Minibinder swaps against a MarR regulatory protein

The binder covered a patch of the MarR regulatory protein from Thermogladius made up of an extended loop, a tyrosine-bearing helix and part of a helix near the C-terminus. The structures were models, and every effect on binding was computed, not measured.

Target sequence: MRDRLLKQSHLKILLLSDENGYLDLGSVQQKLNLTMSSLRKYVRQLEKDGLVARSEKGLVLTEKGLKLKKTILNLKTKRDVPAYLITDPSTGQPVPVSFKSYAQLYALLAYDLVDKTLVDKHIAQGYLANWARDAVGDEYLASLIQSGGVKNSNDLLSYLKMILQLVAVEK

Starting binder: MSIEERLRRYPKPGDVIPAEFPGEGDVYVSRLPSEDDDEPNRRYRVYRVDPNVKLHEEELSFAEVVEKAKQ

Folding the sequences together gives this model.
Amino acid sequence: MRDRLLKQSHLKILLLSDENGYLDLGSVQQKLNLTMSSLRKYVRQLEKDGLVARSEKGLVLTEKGLKLKKTILNLKTKRDVPAYLITDPSTGQPVPVSFKSYAQLYALLAYDLVDKTLVDKHIAQGYLANWARDAVGDEYLASLIQSGGVKNSNDLLSYLKMILQLVAVEK
Amino acid sequence: MSIEERLRRYPKPGDVIPAEFPGEGDVYVSRLPSEDDDEPNRRYRVYRVDPNVKLHEEELSFAEVVEKAKQ
């Protein structure tokens, strides 16, 4: 089974399910300002990925879908996260590059402040997935890396941008 | 270790260190190349991502970086 890197709209739809996991498409359409055609297209993909199912009581998140919703909601919680250290042995005596949040990691990648080939290696070797799962509490990113849905720094950058925009706190 | 101590010991031009600016959150500070290594003449580029995931960078002196970190 392979996890897919979903679009921001897919995740927004999951977040709009009620406390029992049911989706009201009329309400979702209004809140996300989507055409019904676009909304049905997103829902079909969520069904195909096993995140949403049809029941006698309507459209509902599956257990997999609820787990993903909970994961995304947990990412909104600020907490102390152990720093991830990337050592660059190619310079002999580098200042270690480190980050302790998705915002920091995004900045490192978006500003080209780190050698992306080193990040690619940390992705391929599973170290970043371990940090995402164990330190951040992001099982979705961990599964994406382990299944090949996020293979390199460009995929990671796309994931980080989507998640940071999704979990941003309005002030 | 304070940001002042880190800025004095690190970074070399091109190196990057993490820092935290109160009210602005976590940032990265990189030292810009210069022919003059005297502390008042050092220039730094500060990189941050705002809550709307927009990228911001600005150039500051040593004193300005320390001032921002102390707010």

The starting design, the first reference, met this surface mainly with its four strands. Binder Tyr28 lay against target Gln104, Ala107, Leu108 and Leu113, while binder Tyr47, Leu55 and Glu57 gathered around target Tyr111. Below, residues numbered up to 71 are the binder's, and higher numbers are the target's.

1. Swapping Asp15 to Ser, Tyr47 to Arg and Val49 to Gln was predicted to be very harmful. No reliable pose emerged. On strand 3, Tyr47 had touched target Tyr111 and Leu113, and Val49 had touched Tyr106 and Ala107. Charged or polar replacements probably suited this hydrophobic surface poorly.

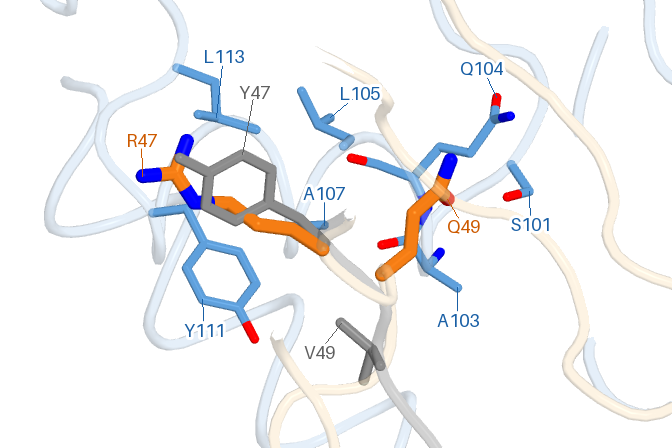
Val49 to Gln and Tyr47 to Arg, laid onto the earlier pose near target Ala107, Tyr111 and Leu113, with old side chains gray, new ones orange and target residues blue. Throughout, dashed lines are the polar contacts of just the one model drawn; the text goes by what most predictions agree on, which may be fewer bonds.

2. Asp15 to Tyr, Val16 to Leu and Leu55 to Ser together underperformed in silico. The binder could not be placed with confidence. Leu55, on strand 4, had rested against target Tyr106, Ala110 and Tyr111, which a small polar serine would struggle to cover, though the strand 1 swaps may also have contributed.

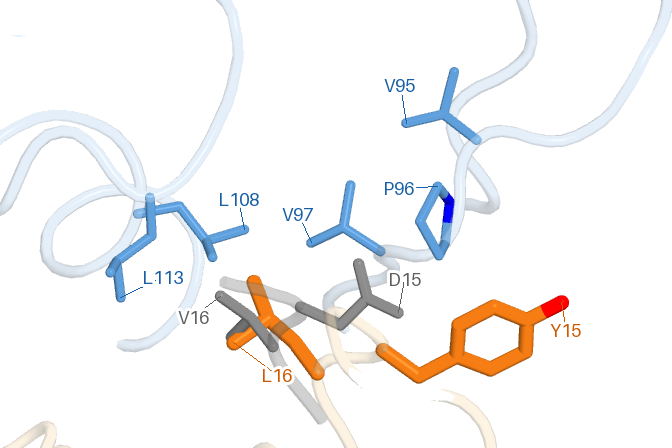
Val16 to Leu and Asp15 to Tyr near target Val95, Val97 and Leu113.

3. With Lys12 to Gln, Asp15 to Ser and Pro18 to Ser, the candidate far outperformed the reference in silico and replaced it. The pose shifted, and Ser18 on strand 1 hydrogen-bonded to the backbone of target Pro96 and Ser98. Unlike proline, serine has a backbone NH to donate, which may have helped. Gln12 and Ser15 made no lasting contact, and no swap was isolated.

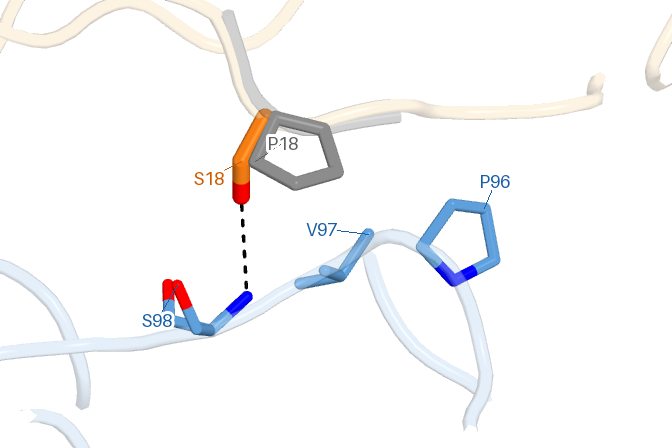
Pro18 to Ser beside target Pro96, Val97 and Ser98, with the old binder laid onto the new pose.

4. Ile17 to Val, Tyr28 to His and Pro51 to Ile were computed to be strongly unfavorable. On strand 2, His28 lost the tyrosine's contact with target Val97 and its hydrogen bond to the Ser98 backbone, perhaps through shorter reach. Val17 only grazed Pro96, and Ile51, in a loop, added little.

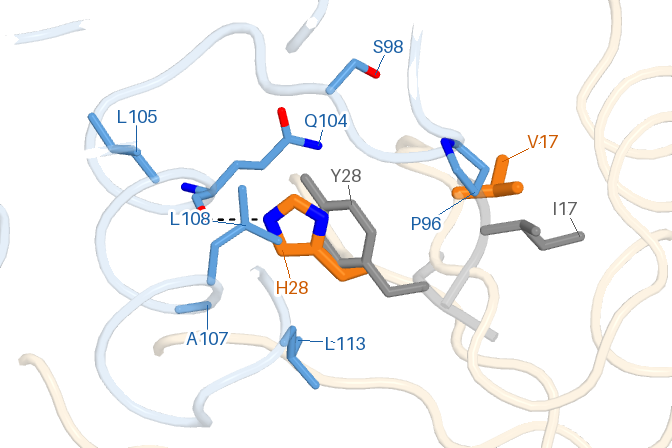
Tyr28 to His and Ile17 to Val near target Pro96, Ser98, Gln104 and Leu108.

5. The candidate with Val16 to Phe, Asp26 to Pro and Leu55 to Phe underperformed badly in silico. Its placement was uncertain. Proline could not supply Asp26's salt bridge to target Lys100 and may have distorted strand 2, while the phenylalanines may have been too bulky.

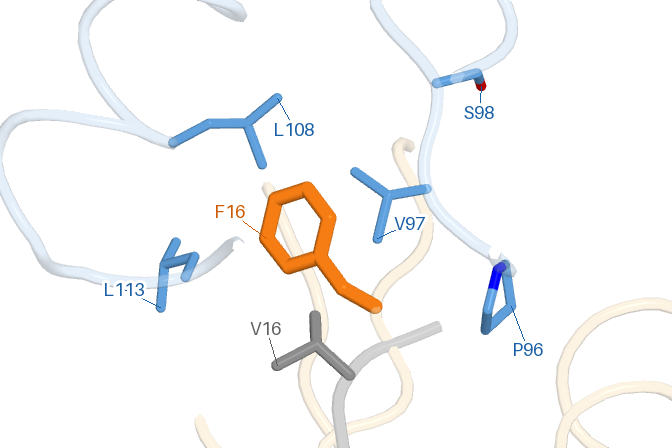
Val16 to Phe near target Val97, Leu108 and Leu113.

6. Val16 to Ile, alone, was predicted to be helpful and gave the new reference. This strand 1 residue still touched target Val97 and Leu113, and its extra carbon plausibly filled the space better. As the pose shifted, Tyr47 and the Arg48 backbone engaged Tyr111, while Ser18 lost its hydrogen bonds.

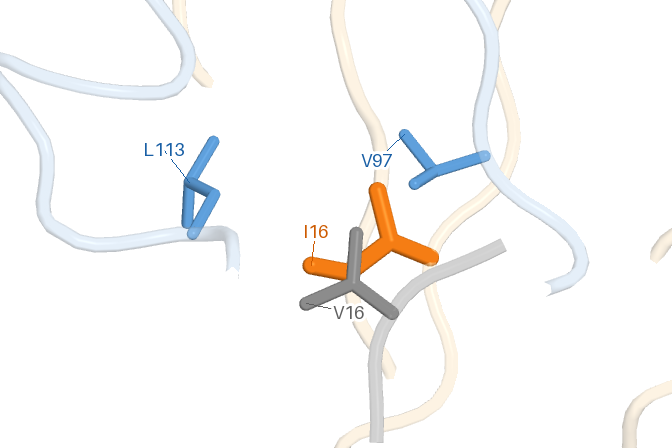
Val16 to Ile beside target Val97 and Leu113.

7. Tyr28 to Val was computed to be unfavorable. Valine kept target Gln104 and Leu108 but lost Leu113 and the hydrogen bond to the Ser98 backbone. Ser18 and Ala19 made new hydrogen bonds in the shifted pose, apparently too little compensation in this background.

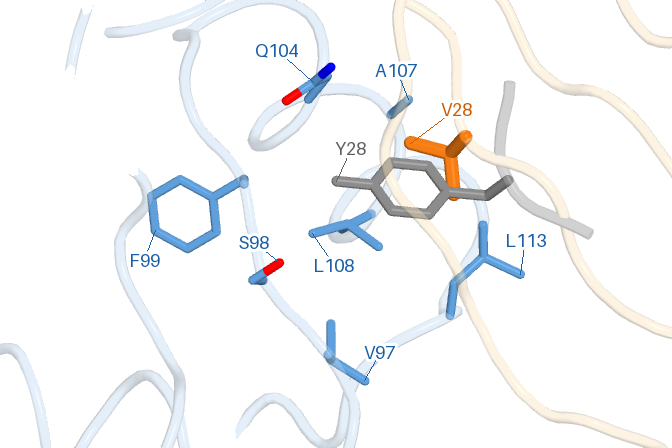
Tyr28 to Val near target Ser98, Gln104, Leu108 and Leu113.

8. Combining Asp26 to Met, Asn52 to Glu and Val53 to Met was predicted to be harmful. Met26 lay against target Lys100 and Gln104 without the aspartate's hydrogen bond to Gln104, a possible cost. On strand 4, Met53 kept Tyr106 and Leu164 but lost Gln165. Glu52 remained peripheral.

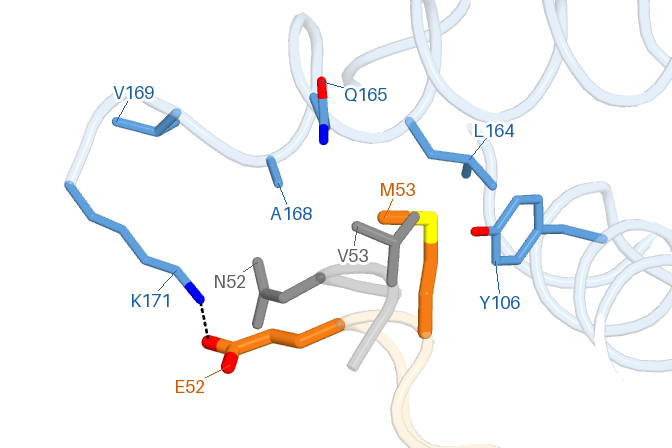
Val53 to Met and Asn52 to Glu near target Tyr106, Leu164, Gln165 and Lys171.

9. Pro51 to Phe, Leu55 to Ile and His56 to Val left the candidate far behind the reference in silico. Phe51 took over target Leu164 and Gln165 from Val53, and positions 55 and 56 both came away from Tyr111. The large loop residue may have pried strand 4 loose.

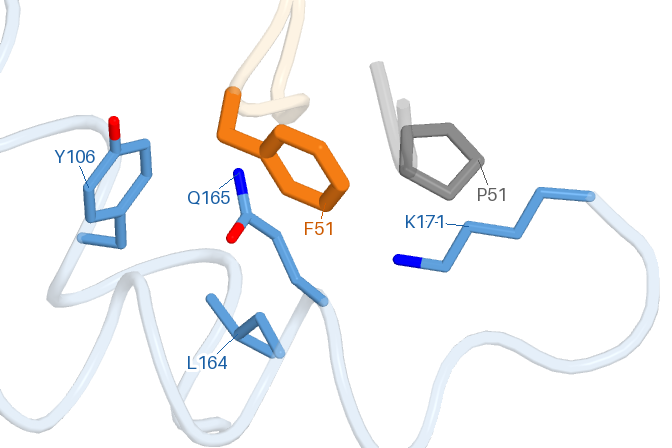
Pro51 to Phe near target Tyr106, Leu164 and Gln165, with the old binder laid onto the new pose.

10. Asn52 to His, Val53 to Ala and Leu55 to Val were predicted to be harmless, but brought no gain and were not kept. Val55 still touched target Tyr111, Ala53 met Ala103, and His52 reached Lys171. Backbone hydrogen bonds to Tyr111 vanished while those of Ser18 returned, suggesting an even trade.

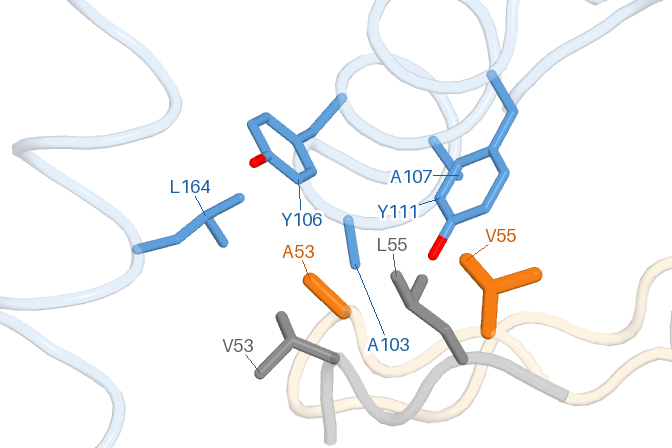
Val53 to Ala and Leu55 to Val near target Ala103, Tyr106 and Tyr111, with the old binder laid onto the new pose.

11. Returning Ser18 to Pro underperformed in silico. Serine had held no stable contact in this reference and proline only brushed target Ser98 and Gln104, so local contacts explained little. The shifted pose, which cost Asp26 its hydrogen bond to Gln104, may have mattered more.

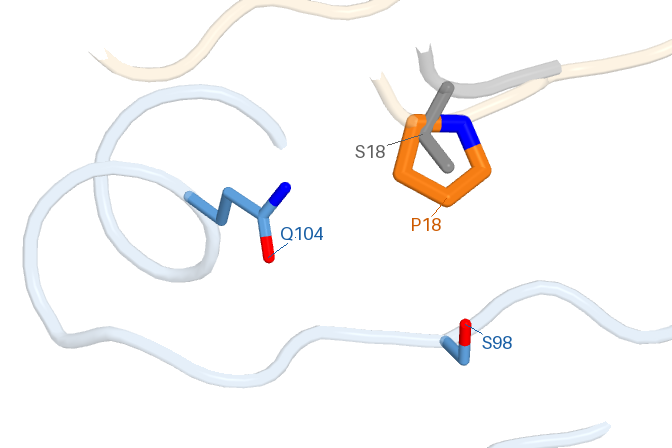
Ser18 to Pro near target Ser98 and Gln104.

12. Val27 to Ala was computed to be neutral, and the reference stood. Neither residue at this strand 2 position made a lasting contact with the target.

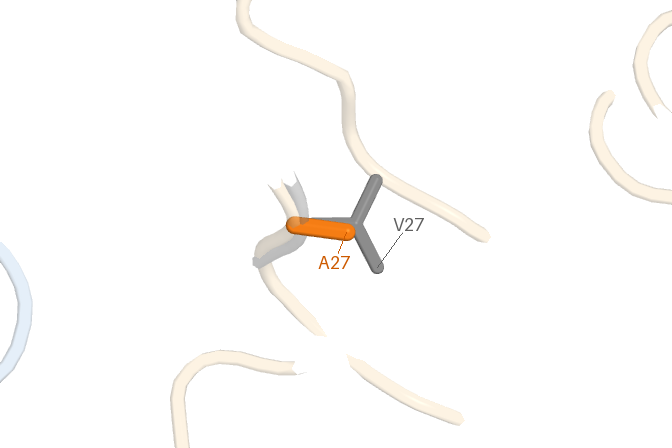
Val27 to Ala, with no target residue close enough to be drawn.

13. Tyr47 to Leu, Arg48 to Lys and Pro51 to Tyr were predicted to be very harmful. Leu47 kept target Leu113, but positions 47, 48 and 56 all lost Tyr111. Tyr51 reached Lys78, Arg79 and Asp80 instead, seemingly a poor exchange for the hold on the helix.

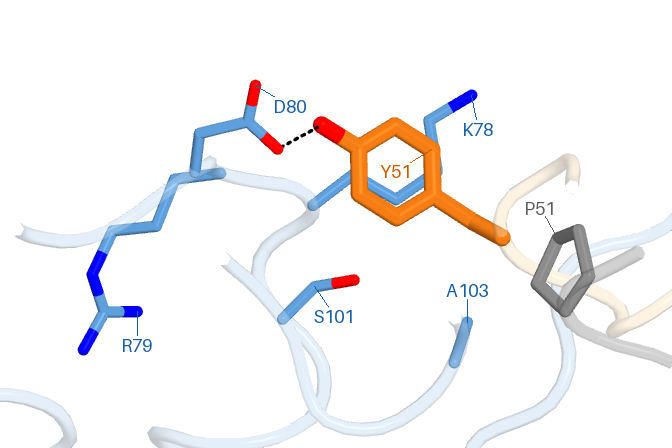
Pro51 to Tyr near target Lys78, Arg79 and Asp80.

14. Tyr28 to Met was computed to be strongly unfavorable. Like valine, methionine retained target Gln104 and Leu108 while losing Leu113 and the Ser98 hydrogen bond. The contacts did not explain why it fared worse than valine.

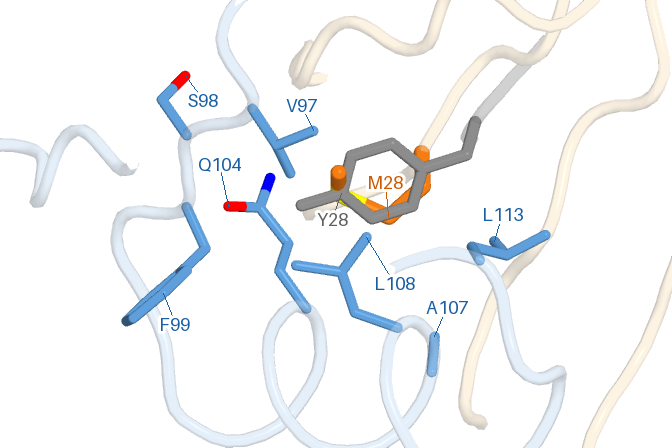
Tyr28 to Met near target Ser98, Gln104, Leu108 and Leu113.

15. With Tyr28 to Ala, Val49 to Thr and Asp50 to Phe, the candidate underperformed severely in silico. No dependable pose was found. Alanine probably left too little to cover target Leu108, and threonine brought a hydroxyl to where Val49 had met Ala103 and Gln104.

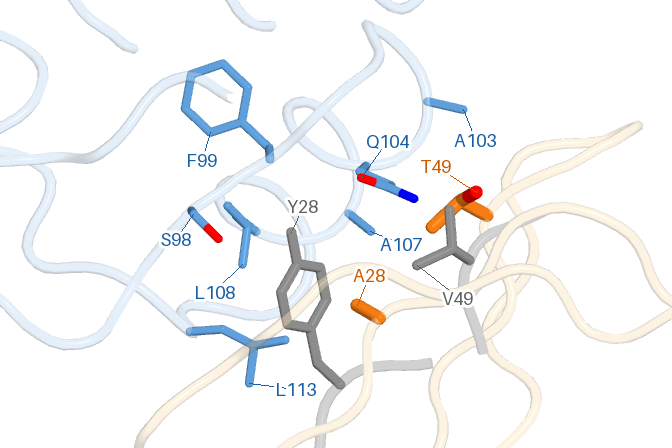
Tyr28 to Ala and Val49 to Thr near target Ala103, Gln104 and Leu108.

16. Val49 to Glu, Leu55 to Asp and Glu57 to Lys were predicted to do great harm. The binder again had no clear placement. Carboxylates replaced hydrophobic side chains facing target Ala103, Ala110 and Tyr111, where shedding their water would likely be costly.

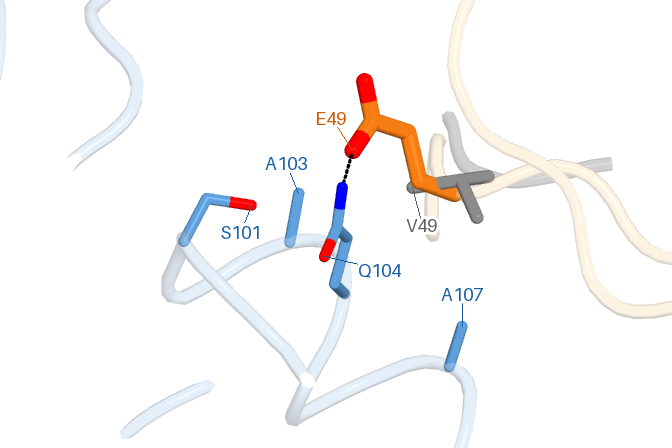
Val49 to Glu near target Ala103, Gln104 and Ala107.

17. Together, Ser18 to Pro, Val27 to Ala and Tyr28 to Val outperformed the reference in silico and were kept. Alone, each had been neutral or unfavorable. In the shifted pose, Pro18 nestled against target Ser98, Phe99, Lys100 and Gln104, the Ala27 backbone hydrogen-bonded to Gln104, and Val28 touched Gln104 and Leu108. Ile16 paired its backbone with Pro96 and Ser98. Removing the tyrosine may have let strand 1 settle against the loop in a way that suited proline.

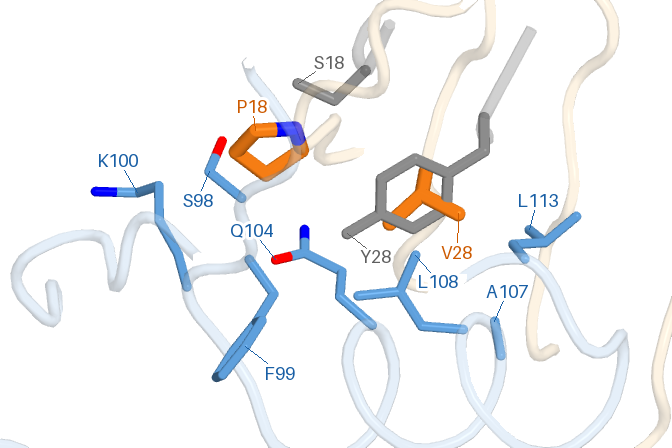
Tyr28 to Val and Ser18 to Pro near target Ser98, Phe99, Lys100, Gln104 and Leu108.

Candidate 17 was the best overall, with a confidently modelled interface, and far outperformed the start in silico. It carried Gln12, Ser15, Ile16, Ala27 and Val28, with the original Pro18 restored.

Final binder: MSIEERLRRYPQPGSIIPAEFPGEGDAVVSRLPSEDDDEPNRRYRVYRVDPNVKLHEEELSFAEVVEKAKQ

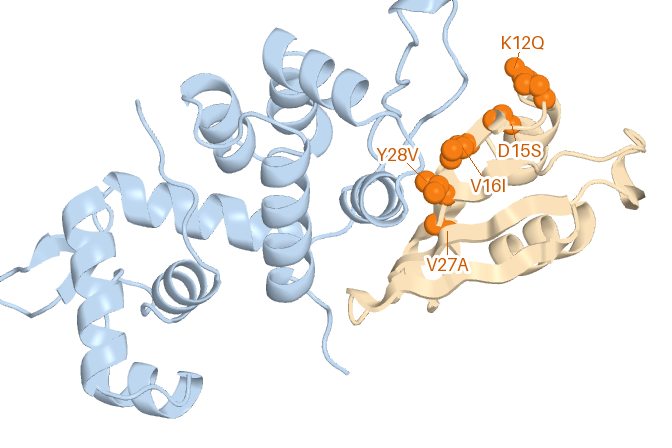
The final complex, with the target pale blue, the binder pale orange and side chains that differ from the start as orange spheres.

The predictions favored a binder that paired strand 1 with the target's Pro96 to Ser98 backbone and covered the neighboring helix with hydrophobic side chains. Binder position 16 did best as isoleucine, against target Val97 and Leu108. Positions 18 and 28 appeared coupled: serine went with tyrosine, while proline and valine did better still alongside Ala27. Target Gln104 took hydrogen bonds from the binder backbone at 19 and 27, and target Ser101 from Asp26.

Along the helix, the models favored Tyr47 against target Tyr111 and Leu113, Val49 against Ala103, Tyr106 and Ala107, and leucine or valine at 55 against Tyr111. Position 53 tolerated alanine in one combination. Methionine at 28 was disfavored on its own. Polar or charged residues at 49 and 55 and bulky ones at 51 also looked worth avoiding, though they were tried only alongside other swaps.